Target, the energy transducer TonB from Flavobacterium: MKIHTFLYFVFFLQFNCIAQVKTNQEYVTEFPPVSAADEMYNMSEIEVLPEFEGGIKAFYKYIANNYRYPNVESLKGRVYVEFVIEKDGSLADMKIIRDVGFGTGEEAIRVLQNCPKWKPGFFKGMPVRVRYTLPINISF

Starting design, a 79-residue minibinder: MKRFKFNYGLPDIEDGKFIVPLIAYEIDENGEILDTEPLIYEVEVKYNPKLTIEENFQRALKKGKKLEQEIIKEEEEKQ

Co-folded model of the target and the binder:
Amino acid sequence: MKIHTFLYFVFFLQFNCIAQVKTNQEYVTEFPPVSAADEMYNMSEIEVLPEFEGGIKAFYKYIANNYRYPNVESLKGRVYVEFVIEKDGSLADMKIIRDVGFGTGEEAIRVLQNCPKWKPGFFKGMPVRVRYTLPINISF
Amino acid sequence: MKRFKFNYGLPDIEDGKFIVPLIAYEIDENGEILDTEPLIYEVEVKYNPKLTIEENFQRALKKGKKLEQEIIKEEEEKQ
């Protein structure tokens, strides 16, 4: 039962209404500011970068511990996968920018799909959607 | 004349270097990304461990912005 957290979100979405406690409608009910919910930011455009728990080194360790190399004799190259860190820290919208064949890009997507949530990025004090590109160096 | 939209990737720290991918997407006149393979560069600066990740990123971004201009200028010279 998600009363506490849900009540906070509902309260925000309807701040306007409660006191309505005042019936909100009153005054205006002022609706929350229109969010730029769909607006996408690049890392160079924001004030606080998204953060994996433990920082960037912990994230690369997560990748190393979960990434499965293809069953081939040897392989060298870089895999680049674009993804979005959403306002809630979840990862979405994954797209292979470059792989080296043998399912290496798809494996990167699989690893990202199972990734714990990040802390989101922030711009002007608000969480924002941030587009990231993950490089994975393949060498064996 | 080719036009680009630039994006930066996840930083990496290796051998005292702070390394950030710079991805150049070719775009059409409406700003839509074309179905062409993007160009990928790596911007690197000396890693300063006394600074935060964000501060090191800003140092790399300054260099990256210069590289963006060089990429655009190179394409203009092909006109």

The site on TonB spans a sheet carrying Arg78, Glu82, Arg98 and the stretch from Arg131 to Pro135, a helix bearing Ile56 and Tyr60, and loop residues from Tyr41 to Leu49. All structures and outcomes here are computed predictions, with nothing measured in a lab. Every change is made in the binder, on the best version so far, called the working design.

## Position 25

What happens when Tyr25 goes to Met?

Result: Predicted affinity holds steady, and the starting design stays. This strand position loses its hydrogen bond to target Glu82, and Met finds no lasting partner, so the bond seems dispensable.

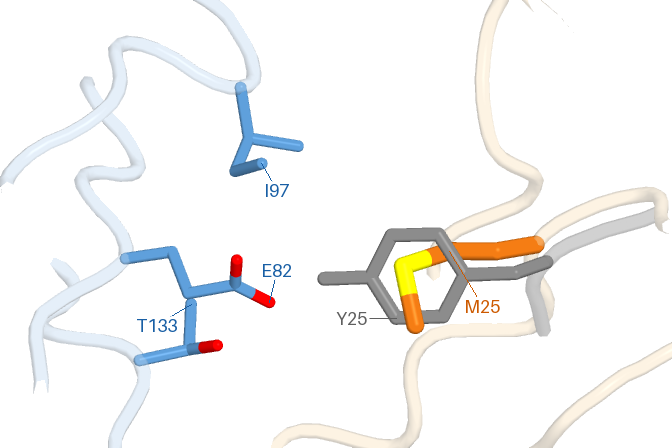
Tyr25 to Met near target Glu82, Ile97 and Thr133, with the old side chain gray, the new one orange and target residues blue. Each close-up shows one of several predicted models, with close polar atoms joined by dashes; some don't hold up in repeat predictions, and the text doesn't count them.

## Positions 10 and 54

How does a mutant with Leu10 to Ser and Glu54 to Gln fare?

Result: Predicted affinity rises, and this becomes the working design. In a binder loop, Leu10 lies against hydrophobic target residues including Phe59, Trp118 and Tyr132. Ser keeps the backbone bond to target Thr133 and adds hydrogen bonds to Tyr60 and Tyr132. On the binder helix, Glu54 rests on target Leu49, while Gln only grazes that loop but removes a negative charge near its Glu47. Either change could be responsible.

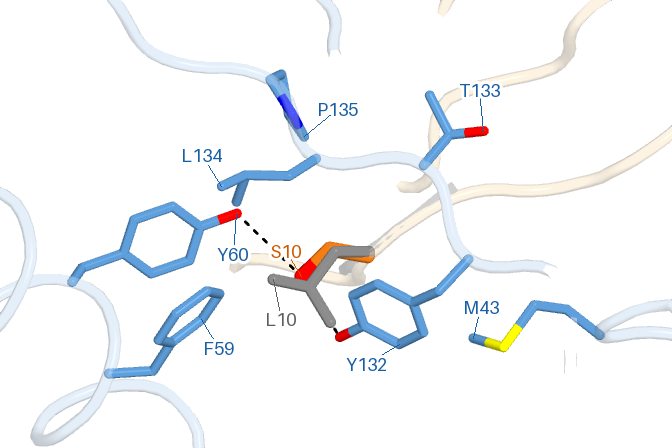
Leu10 to Ser among target Phe59, Tyr60, Tyr132 and Thr133.

## Position 12

What does Asp12 to Glu do?

Result: It raises predicted affinity and is kept. Both strand residues lean on target Tyr60, but Glu also forms a salt bridge with target Arg78, probably because its extra methylene supplies the reach.

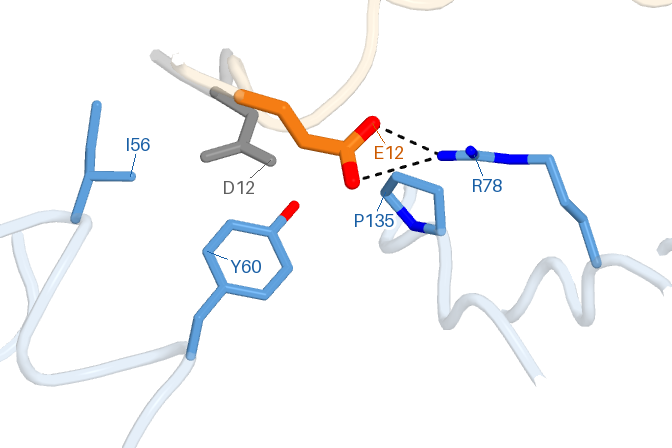
Asp12 to Glu beside target Tyr60 and Arg78.

## Positions 5, 58 and 70

What follows from Lys5 to Tyr, Gln58 to Lys and Glu70 to Lys?

Result: Predicted affinity rises, and all three carry forward. On the first strand, Lys5 puts a positive charge near target Arg131, whereas Tyr lies against that arginine and hydrogen-bonds to it. Helix position 58 only brushes the target before and after, and 70 makes no stable contact. Tyr5 is the likeliest contributor, though it is not tested alone.

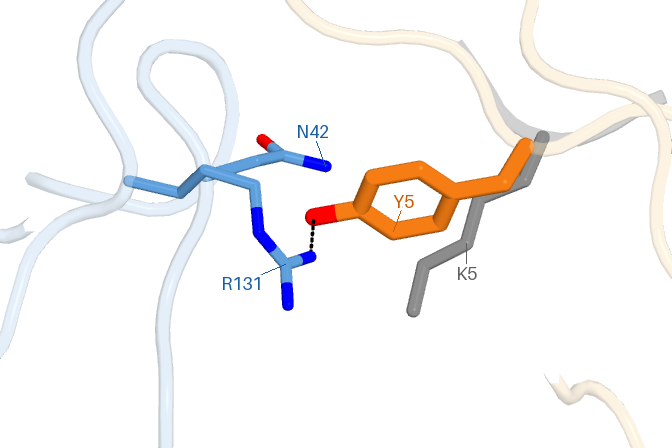
Lys5 to Tyr with target Asn42 and Arg131.

## Position 10

How does Ser10 to Pro compare?

Result: Predicted affinity falls, so Ser stays. Pro makes nonpolar contacts with target Ile56 and Pro135 but loses the hydrogen bonds to Tyr60, Tyr132 and the Thr133 backbone. Binder Glu12 also loses its salt bridge. Proline's rigid ring and missing amide hydrogen plausibly prevent the backbone pairing.

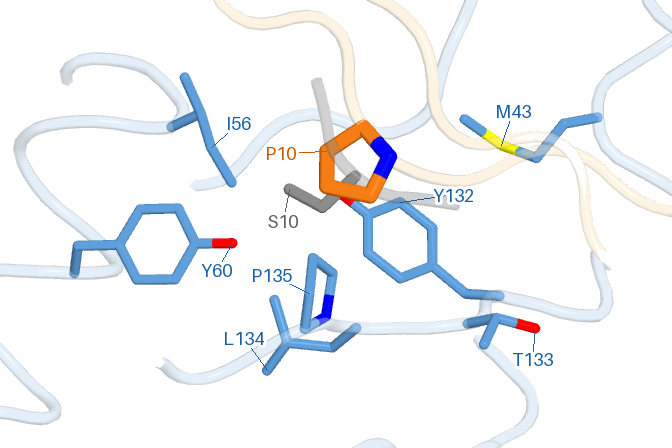
Ser10 to Pro near target Ile56, Tyr132 and Thr133.

## Positions 10 and 25

What about Ser10 to Ala with Tyr25 to Ser?

Result: Predicted affinity is about level, and neither change is adopted. Ala10 gives up the hydrogen bonds to target Tyr60 and Tyr132 but retains the backbone bond to Thr133, while Ser25 loses target Glu82. Set beside the proline mutant, this suggests the backbone at position 10 matters more than the hydroxyl.

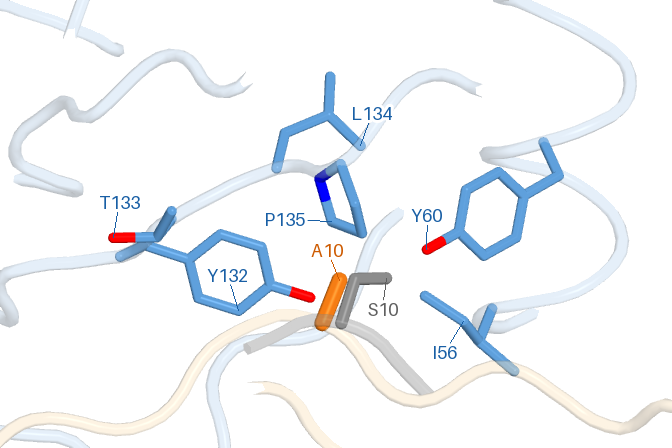
Ser10 to Ala near target Tyr60, Tyr132 and Thr133.

## Positions 22, 23 and 45

What comes of Leu22 to Phe, Ile23 to Leu and Val45 to Ile?

Result: Predicted affinity rises, and these strand changes join the working design. Leu23 sits on target Thr133 as Ile does, and positions 22 and 45 have no steady target partner either way. Backbone hydrogen bonds shift: binder Ser10 gains one to target Tyr60, and binder Pro38 loses one to target Arg98. The contacts do not clearly explain the gain.

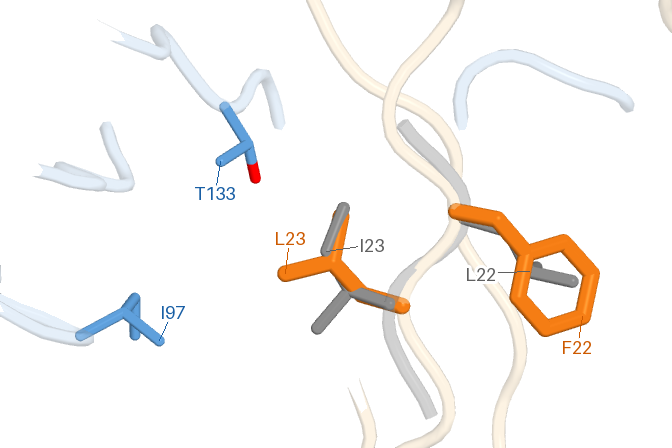
Ile23 to Leu and Leu22 to Phe with target Ile97 and Thr133.

## Position 25 again

What is the effect of Tyr25 to Glu?

Result: Predicted affinity falls, and Tyr remains. The hydrogen bond to target Glu82 gives way to two neighbouring negative charges, and binder Tyr5 loses target Arg131. Since Met and Ser appear tolerated here, repulsion is a likelier cause than the missing bond.

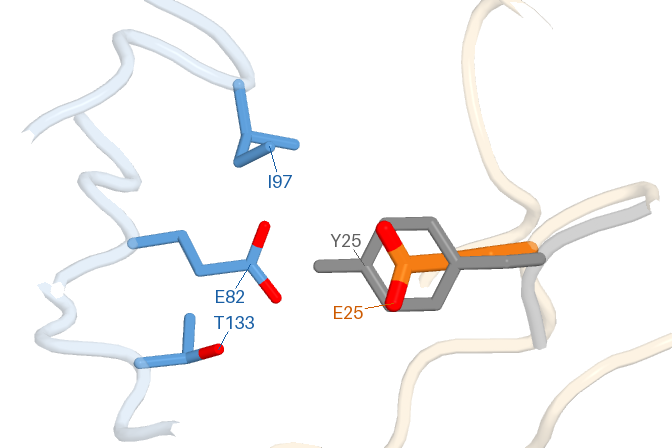
Tyr25 to Glu beside target Glu82.

## Positions 11, 23 and 42

How do Pro11 to Leu, Leu23 to Glu and Glu42 to Leu perform together?

Result: Predicted affinity falls sharply, and the mutant is dropped. In the working design, these positions respectively hydrogen-bond to target Tyr60, rest on Thr133 and form a salt bridge with Arg78. The mutant cannot be placed reliably on the target, so its contacts offer no explanation.

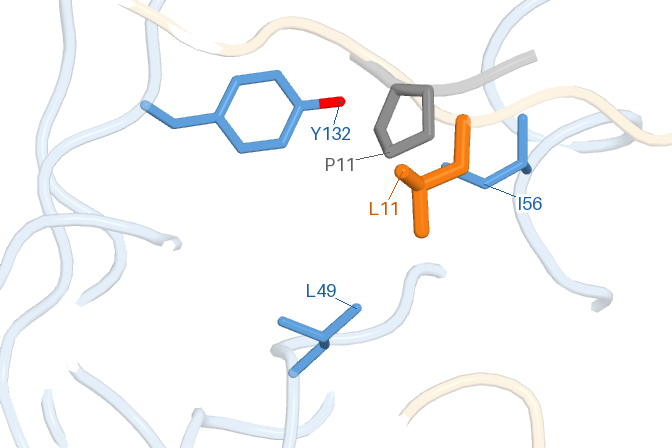
Pro11 to Leu with target Leu49, Ile56 and Tyr132.

## Positions 9, 25 and 54

Where do Gly9 to Ser, Tyr25 to Leu and Gln54 to Ile lead?

Result: To a fall in predicted affinity, so none is kept. Loop residue Ser9 gains contact with target Tyr132, and Leu25 loses the bond to target Glu82. Gln54 by now hydrogen-bonds to the backbone of target Glu47 and Leu49, which an Ile side chain can touch but cannot bond to. The binder also sits differently, obscuring the cause.

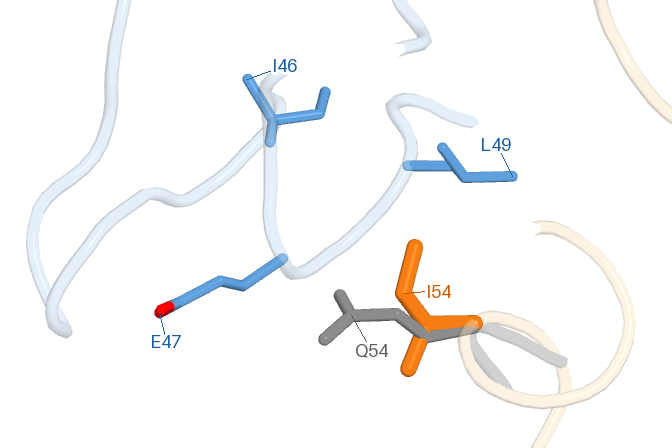
Gln54 to Ile near target Glu47 and Leu49, with the old binder overlaid on the new pose.

## Positions 9, 40 and 54

What happens with Gly9 to Ala, Ile40 to Phe and Gln54 to Arg?

Result: Predicted affinity falls steeply, and the working design stands. Strand residue Ile40 nestles against target Tyr80 and Arg98, whereas Phe, perhaps too bulky, only skims Tyr80. Arg54 touches target Glu47 without Gln's hydrogen bonds. Ala9, like Gly, hardly meets the target, but any of the three could contribute.

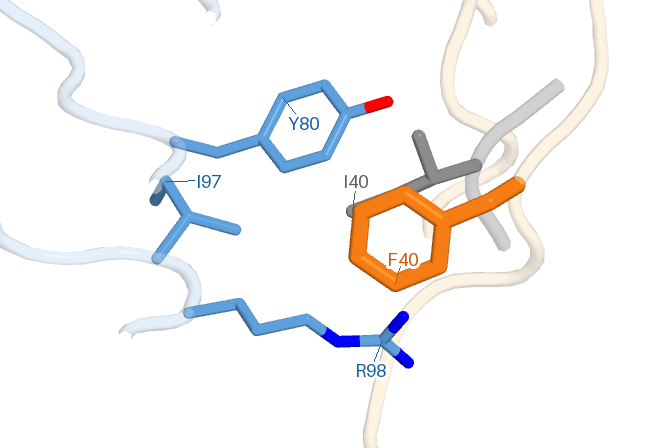
Ile40 to Phe with target Tyr80, Ile97 and Arg98.

## Positions 5, 10 and 37

How does the design respond to Tyr5 to Lys, Ser10 to Pro and Glu37 to Lys?

Result: With a large fall in predicted affinity, and all three are discarded. Lys5 again faces target Arg131, Pro10 loses the backbone bond to target Thr133, and loop position 37 loses its salt bridge with target Arg98. The fall exceeds that for Pro10 alone, suggesting the lysines add to the cost.

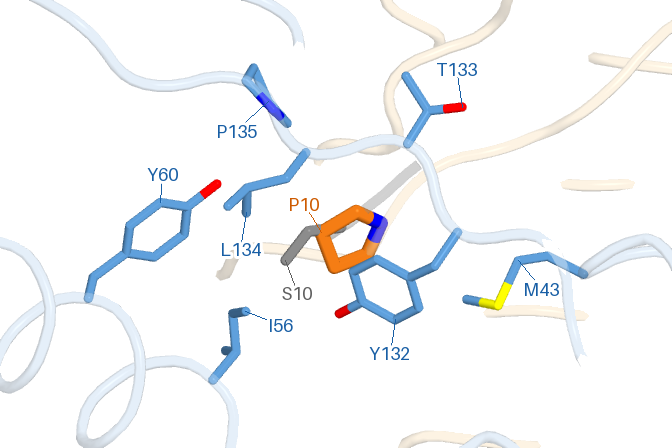
Ser10 to Pro among target Tyr60, Tyr132 and Thr133.

## Positions 12 and 57

What do Glu12 to Arg and Phe57 to Gln bring?

Result: Predicted affinity falls a long way, and neither is retained. Arg12 replaces the salt bridge to target Arg78 with a probably repulsive pairing. On the helix, Phe57 covers target Met43 and Leu49, while polar Gln keeps only Leu49.

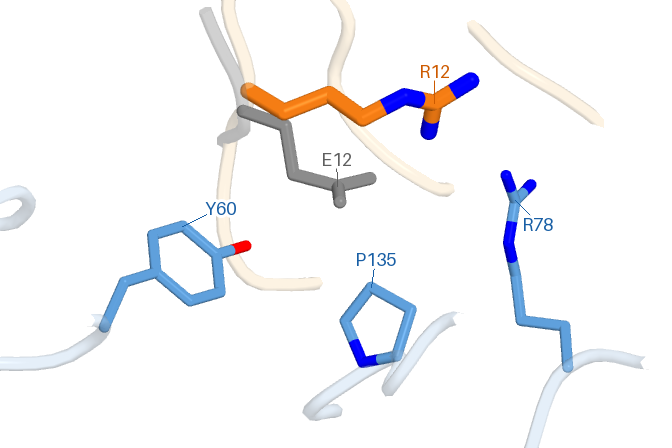
Glu12 to Arg beside target Tyr60, Arg78 and Pro135.

## Positions 5 and 54

What if Tyr5 to Lys and Gln54 to Glu restore two starting residues?

Result: Predicted affinity falls sharply, so Tyr and Gln stay. Lys5 trades close contact with target Arg131 for a meeting of like charges. Glu54 keeps a hydrogen bond to the backbone of target Leu49 but loses the one to Glu47, perhaps because a carboxylate cannot donate as an amide can. The two effects cannot be separated.

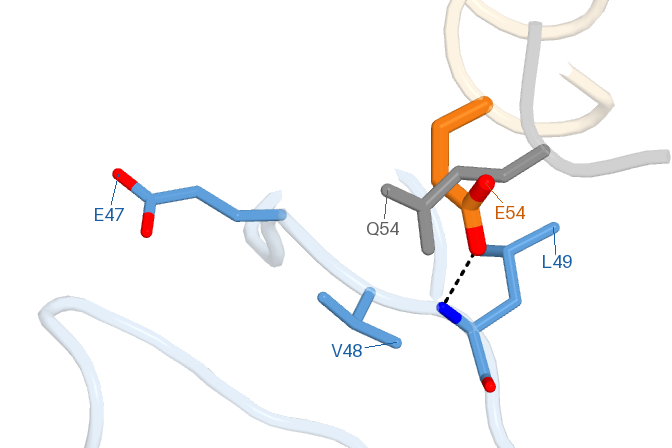
Gln54 to Glu with target Glu47, Val48 and Leu49.

## Positions 12, 21 and 65

How do Glu12 to Leu, Pro21 to Val and Lys65 to Glu turn out?

Result: Predicted affinity falls heavily, and the mutant is set aside. Leu12 still touches target Tyr60 and Pro135 but cannot bridge to Arg78. Strand residue Val21 keeps target Pro135 and adds Tyr80, while helix position 65 loses a faint contact with target Ser44. The lost bridge may matter most, even though binder Glu14 now pairs with that arginine.

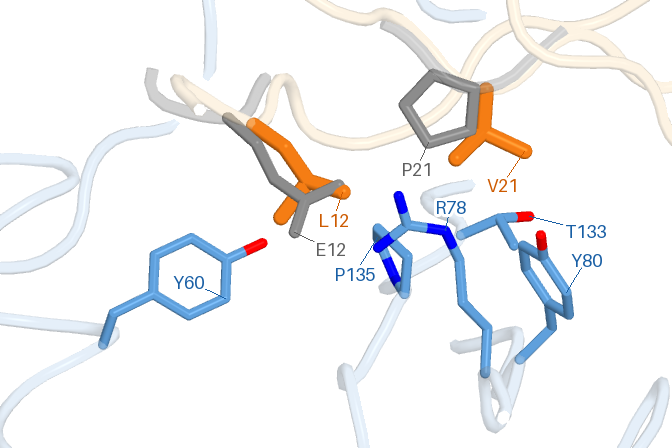
Glu12 to Leu and Pro21 to Val near target Arg78, Tyr80 and Pro135.

## Positions 6 and 42

What is the outcome of Phe6 to Leu with Glu42 to Arg?

Result: A steep fall in predicted affinity leaves the working design unchanged. Strand position 6 loses its backbone hydrogen bond to target Asn42. On another strand, Arg42 brings positive charge to target Arg78, where Glu forms a salt bridge. Repulsion is a plausible cause, though the binder also shifts.

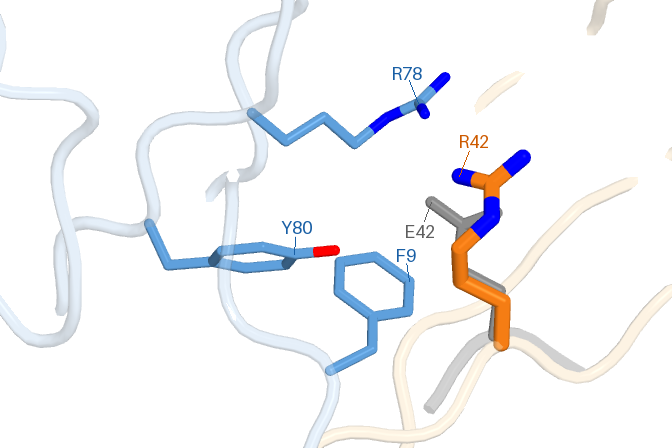
Glu42 to Arg near target Arg78 and Tyr80, with the old binder overlaid on the new pose.

## What does this target want from a binder?

The best design is the mutant that adds Phe22, Leu23 and Ile45 to the earlier Tyr5, Ser10, Glu12, Gln54, Lys58 and Lys70. Its predicted affinity is far above that of the start.

Final sequence: MKRFYFNYGSPEIEDGKFIVPFLAYEIDENGEILDTEPLIYEVEIKYNPKLTIQENFKRALKKGKKLEQKIIKEEEEKQ

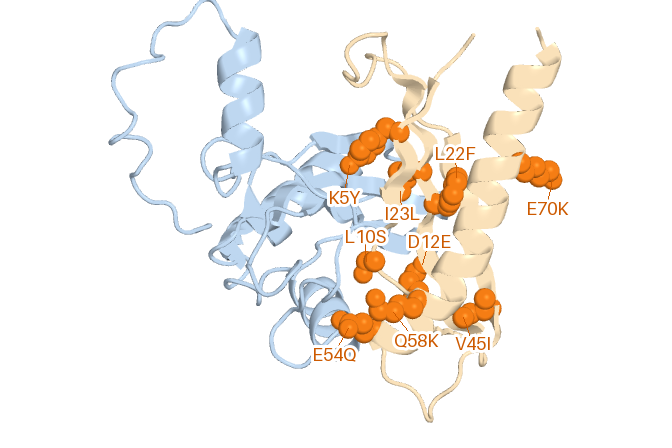
The final complex, with the target pale blue, the binder pale orange and side chains that differ from the start as orange spheres.

The predictions favor a binder that complements the target's arginines: Glu at binder positions 12 and 42 for Arg78, Glu at 37 for Arg98, and Tyr at 5 for Arg131. They favor a small residue at 10 whose backbone can pair with target Thr133, an amide at 54 for the target loop's backbone, and nonpolar contact from binder Leu23, Ile40 and Phe57. Many of these preferences are inferred from combined changes.

Binder position 25 appears to accept varied neutral side chains. The predictions disfavor an acid there, proline at 10, and positive charges facing the target's arginines.